Designing a minibinder against a bacterial STAS protein

Our target is the sulfate transporter/antisigma-factor antagonist STAS from Desulfocurvibacter africanus, or possibly one domain of that protein.

Here is the target sequence: MGNCEKVDDRLVLSGEFTIEHAADLKAFLAEAAAAGGPGLVDLTQVTRAGISLFQLLISFATTMEASGFDVRFTGLNEYLTSLAETAGVRDALAPHIAEGG

And here is our starting minibinder, 77 residues long: SSYKKFFLGLGNEEAYEILESMSDEELEKKVKEVASSEEVRKAVEKLIKKAKSKGFDEEQIEEIVYYSLFKMIFPPL

The site on the target is mostly helical. It offers hydrophobic side chains such as I19, I51, L56, L83 and V89, alongside the polar S52, Q55, Y79, S82 and T86. E20 adds a negative charge, and a loop running through R48, A49 and G50 adds a positive one.

At the start, the binder's helix 5 lays Q60, E63, I64 and Y67 against this surface. Its D57 and E59 form salt bridges with target R48, while its loop residue F56 and its helix 1 residue L10 add packing. All the structures and outcomes we will discuss are computed rather than measured. We compare each mutant with the baseline, meaning the best design so far, and mutations always refer to the binder.

1. Grafting G9L/E13V onto the baseline leaves its predicted grip on the target about the same. In helix 1, G9 only grazes target S52, Q55 and L56, whereas leucine reaches target I19. Position 13, in helix 2, makes no lasting contact either way. The added hydrophobic contact brings no evident benefit in this pair, and we keep the starting design.

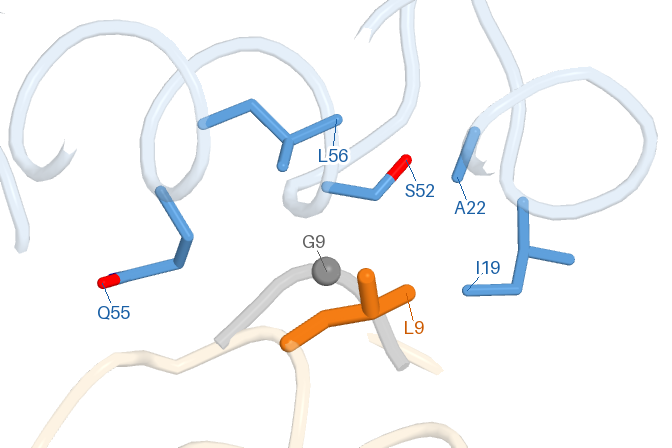
Here is G9L near target I19, S52, Q55 and L56, with the old side chain in gray, the new one in orange and target residues in blue. The close-ups each come from a single predicted structure, whose polar contacts are dashed; the text follows the consensus of the predictions, so the two can differ.

2. Computed binding strength for F6L/D57S seems level with the baseline. Leucine at position 6 rests against target I19, which phenylalanine only brushed. In the loop, serine gives up the salt bridge to target R48, and binder E59 loses its bridge too. Meanwhile, binder K5 meets target I19 and binder K54 hydrogen-bonds to target S82. These changes may cancel, or the bridges may simply be worth little.

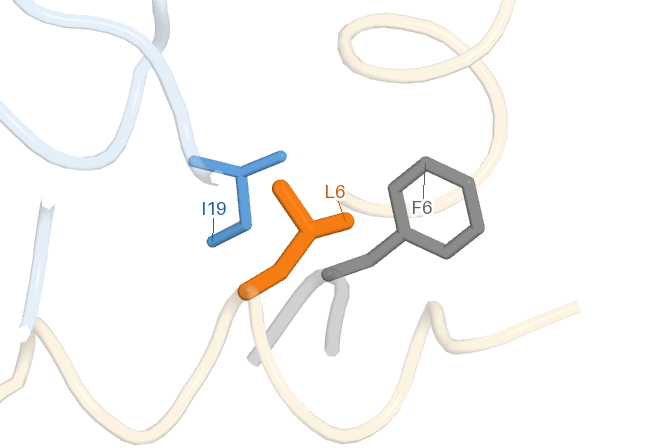
This view shows F6L beside target I19.

3. Next comes Y16D/Y67T, which weakens predicted affinity. In the baseline, Y67 on helix 5 lies against target I51, Q55 and V89 and hydrogen-bonds to Q55, while Y16 on helix 2 scarcely reaches target K26. The mutant cannot be placed reliably, so we have no new contacts to read. I suspect threonine is too short to replace the ring at 67, though the two mutations are not separated.

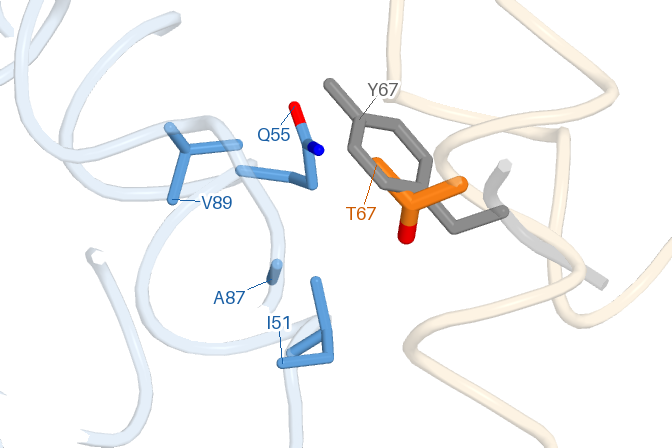
Y67T is shown with target I51, Q55, A87 and V89.

4. F6L/E59V is predicted to be binding-neutral. This time leucine, like phenylalanine, only skims target I19. Valine at 59, in helix 5, removes the charge that paired with target R48. We have now lost that salt bridge twice without a net penalty, which suggests it is dispensable.

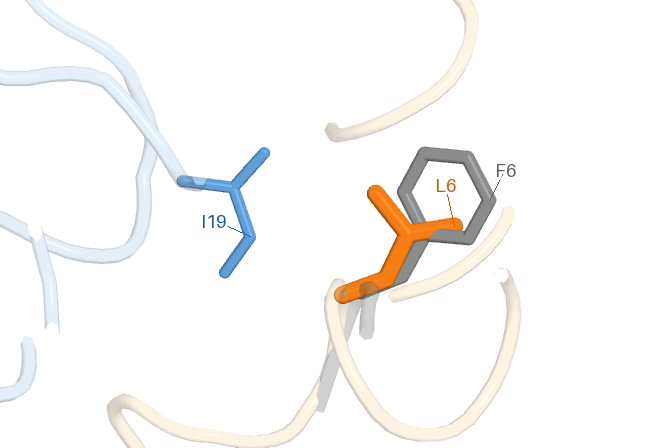
Here we see F6L and target I19.

5. The modelled outcome of Q60L/I64M/Y67S is a less stable complex. All three positions sit on helix 5. Q60 hydrogen-bonds to target Y79 and the backbone of A49, which a leucine side chain cannot do. I64 fits against target I51, L83 and A87, and Y67 covers the neighboring patch. With no trustworthy pose for the mutant, the lost hydrogen bonds, the more flexible methionine and the missing ring all remain possible causes.

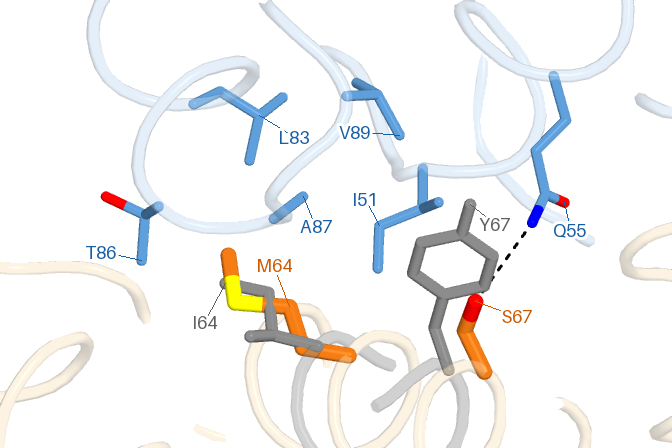
I64M and Y67S appear among target I51, Q55, L83, A87 and V89.

6. With L10F/S68F, the binder is predicted to hold the target more tightly. L10 contacts only target Q55, but phenylalanine extends to I58 and V89 as well, and binder F6 gains a backbone hydrogen bond to target Q55. Position 68, in helix 5, has no steady contact before or after. Broader hydrophobic coverage at 10 is the natural reading, although F68 could act indirectly. Both mutations enter the baseline.

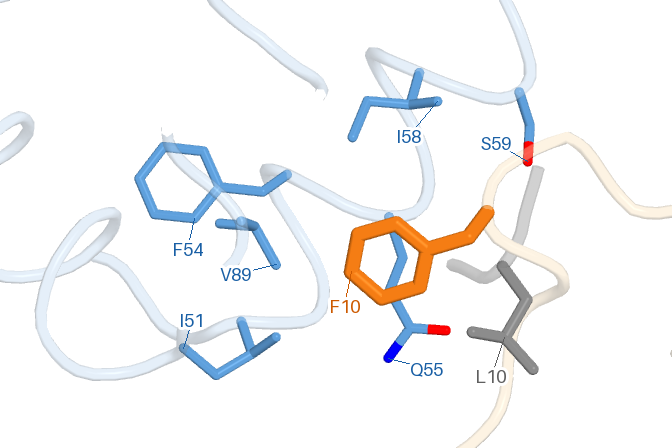
L10F is shown near target Q55, I58 and V89, with the old binder laid onto the new pose.

7. Grafting L8K/A51R onto this baseline loosens its modelled grip. L8, in helix 1, nestles against target S52, Q55 and L56 and makes a backbone hydrogen bond to Q55; lysine merely grazes target I19. The arginine in helix 4 gains a hydrogen bond to target S82 and a salt bridge to E85, where alanine hardly touched T86. The binder also sits differently, and the new polar contacts apparently fail to repay the lost packing.

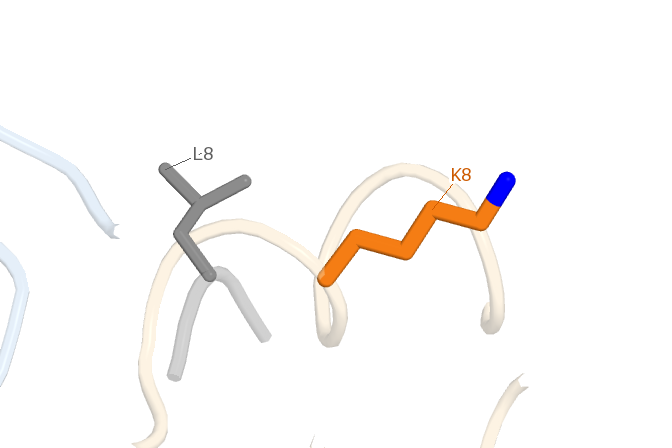
This is L8K, with the old binder superimposed on the new pose and no target residue close enough to draw.

8. Predicted binding strength for G11I/I64Y/Y67F is far lower than for the baseline, and no dependable pose emerges. The loop residue G11 had made a backbone hydrogen bond to target S59, and isoleucine may not suit that backbone shape. Tyrosine may crowd the space I64 filled beside target I51, L83 and A87. Phenylalanine keeps the ring that met target I51 and V89 but drops its hydroxyl. We cannot divide the blame.

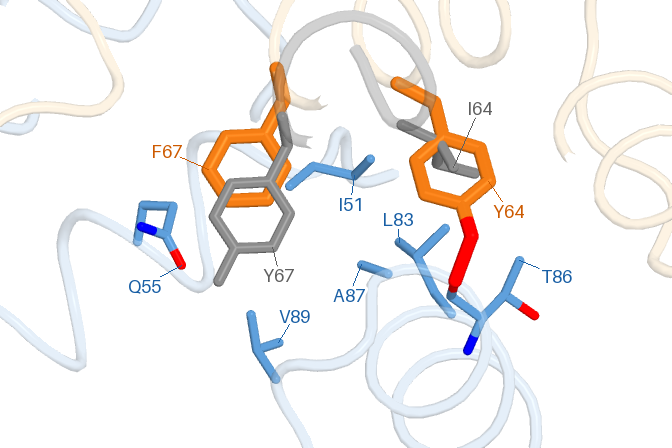
I64Y and Y67F are drawn with target I51, Q55, L83, A87 and V89.

9. F56G/E59D is a large predicted loss for binding. F56 spreads across target Y79, S82, L83 and T86, and glycine removes that ring while making the loop more flexible. E59 now lies near target E20, a like charge, and aspartate keeps that charge. The mutant's placement is uncertain, but since position 59 tolerated valine earlier, losing F56 is the likelier cause.

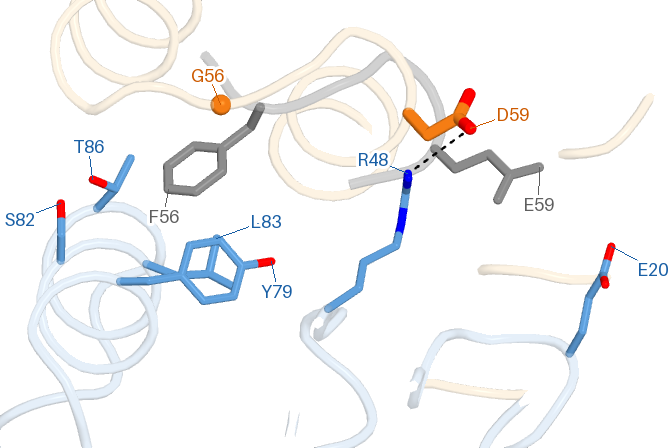
F56G and E59D are shown with target E20, R48, Y79, S82, L83 and T86.

10. In the calculations, F10M/E13S/Q60E leaves affinity about where it was. Methionine loses the ring's packing and only brushes target Q55 and S59, while position 13 still has no steady contact. Glutamate at 60 gives up the bond to target A49, but keeps the one to Y79 and leans against that residue. Binder E59 and E63 gain hydrogen bonds to target T18 and S52, respectively. Gains may offset losses, and the baseline stays.

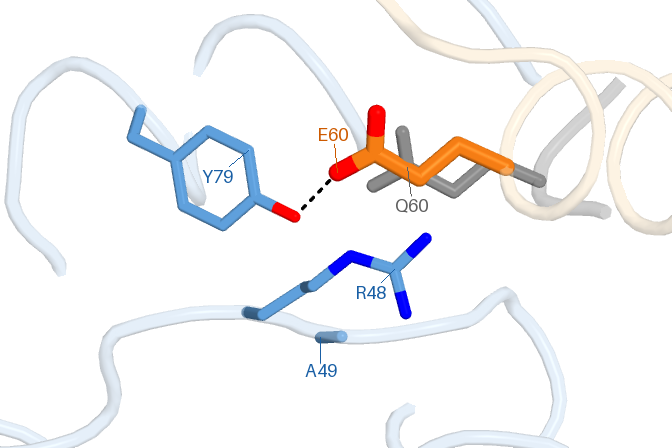
Here is Q60E beside target R48, A49 and Y79.

11. F10L/L47V/Q60L is expected to destabilize the complex. Leucine at 10 makes only glancing contacts, and valine in helix 4 loses a faint touch on target T86. Leucine at 60 trades its hydrogen bonds for packing against target L83. Binder F6 also loses its backbone bond, and binder E63 its packing on target G50 and I51. The cost may therefore be shared between helices 1 and 5.

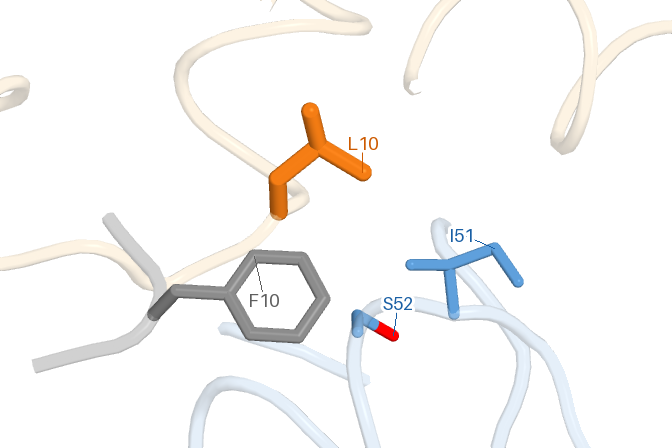
F10L appears with target I51 and S52, with the old binder overlaid on the new pose.

12. With G9V/E59K/M72V, the modelled binder holds on more tightly. G9 had offered a backbone hydrogen bond to target Q55; valine instead packs against I19, S52 and L56. Lysine at 59 removes the negative charge near target E20, and position 72 in helix 5 makes no lasting contact. Binder E63 and Y67 gain hydrogen bonds to target S52 and Q55, respectively, while binder F6 loses its own. Better packing and less repulsion plausibly both help, and we carry all three mutations forward.

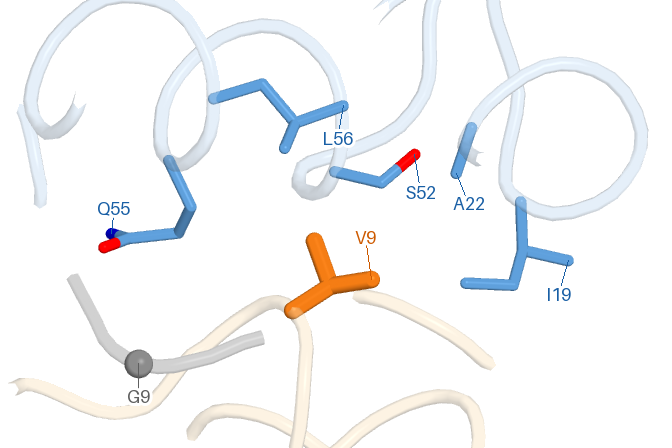
G9V is shown near target I19, S52, Q55 and L56, with the old binder laid onto the new pose.

13. Adding F6L/K59R to the baseline loosens its predicted grip. Position 6 stays against target I19. Arginine forms a salt bridge with target E20, where lysine only grazed R48, but binder E63 loses a hydrogen bond to target S52. F6L appeared in two neutral mutants, so suspicion falls on arginine, although the background has changed. A new salt bridge does not guarantee a better interface.

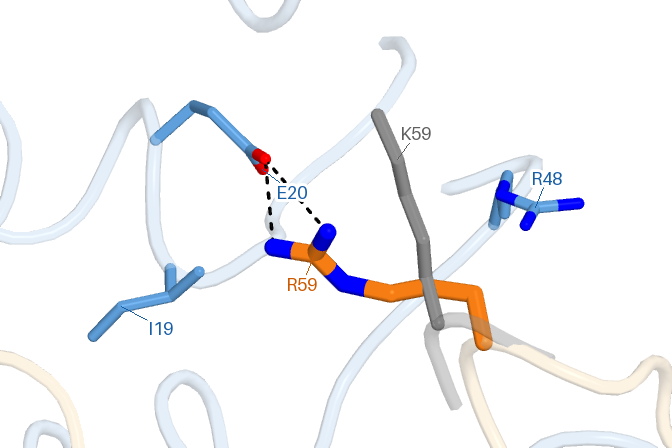
This view shows K59R with target I19, E20 and R48.

14. Computed binding strength for D24E/Q60E seems higher than for the baseline. Position 24, in helix 3, has no steady contact in either form. E60 again drops the bond to target A49 while bonding to and packing against Y79. Binder K59 settles against target R48, and binder F10 loses its packing on target Q55. A negative charge may suit the neighborhood of R48, but Q60E was also part of a neutral mutant and is never tested alone. Both mutations are kept.

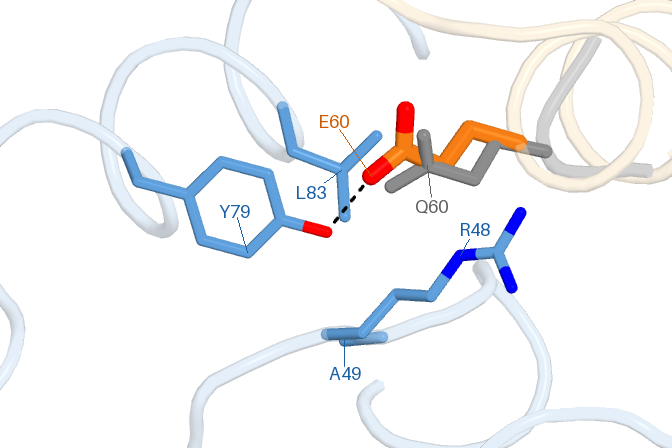
Q60E is drawn among target R48, A49, Y79 and L83.

15. Now take D57S/E60L/E63K, which sharply weakens predicted affinity. In the baseline, E63 hydrogen-bonds to the backbone of target I19, I51 and S52, and to the S52 side chain. A carboxylate suits backbone NH groups, whereas lysine cannot accept their hydrogen bonds. That reversal is a strong suspect, but the mutant also removes the groups that bond to target R48 and Y79, and it yields no reliable structure of the complex.

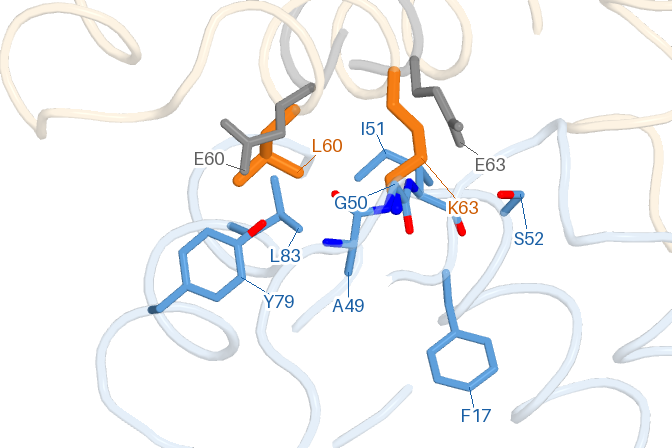
E63K and E60L appear near target G50, I51, S52 and Y79, with the mutant laid onto the earlier design's pose.

16. V9M/E60A/Y67L is a large loss for modelled binding. Methionine may be too long for valine's place against target I19, S52 and L56, although leucine was tolerated there. Alanine cannot make the hydrogen bond to target Y79, and leucine at 67 lacks the ring and hydroxyl that engaged target I51, Q55 and V89. Without a convincing pose, these remain inferences.

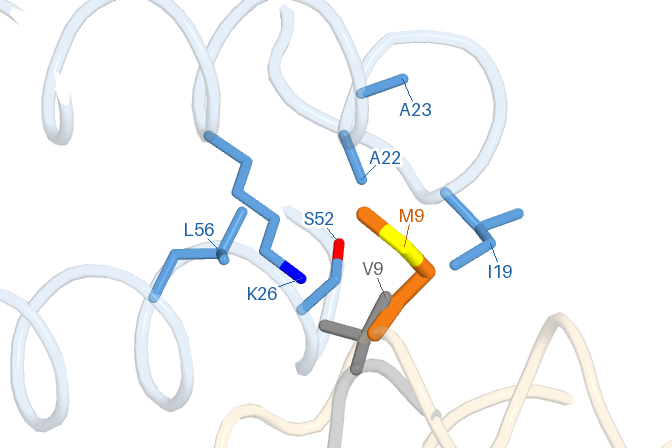
Here is V9M near target I19, A22, S52 and L56.

The best design overall is mutant 14, which carries G9V/L10F/D24E/E59K/Q60E/S68F/M72V. It is predicted to bind far better than the start, with moderate confidence in its interface.

Its sequence is: SSYKKFFLVFGNEEAYEILESMSEEELEKKVKEVASSEEVRKAVEKLIKKAKSKGFDEKEIEEIVYYFLFKVIFPPL

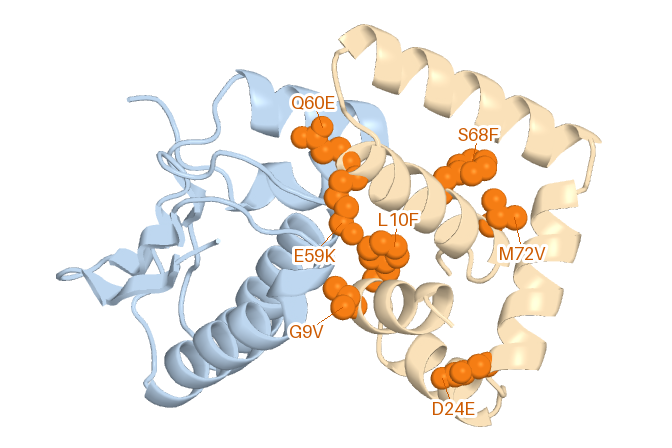
The whole final complex shows the target in pale blue, the binder in pale orange and the side chains that differ from the start as orange spheres.

So what does this target want? Remembering that the mutations always came in groups, we can say the predictions favor a hydrophobic core on the binder: aromatic F56 against target Y79, L83 and T86, branched I64 against target I51, L83 and A87, and Y67 across target I51, Q55 and V89. Beside it, they favor glutamate at 63 to meet the target's backbone, and glutamate or glutamine at 60 to bond with target Y79.

On the binder's helix 1, they favor hydrophobic residues: phenylalanine at 6, leucine at 8, a compact valine at 9 and phenylalanine at 10, which ends up against target I51. At binder position 59 they lean toward lysine, which pairs with target E20 in the final model, while salt bridges to target R48 look negotiable. They argue against stripping the rings from binder positions 56 and 67, enlarging 64, making 60 nonpolar, or putting lysine at 8 or 63.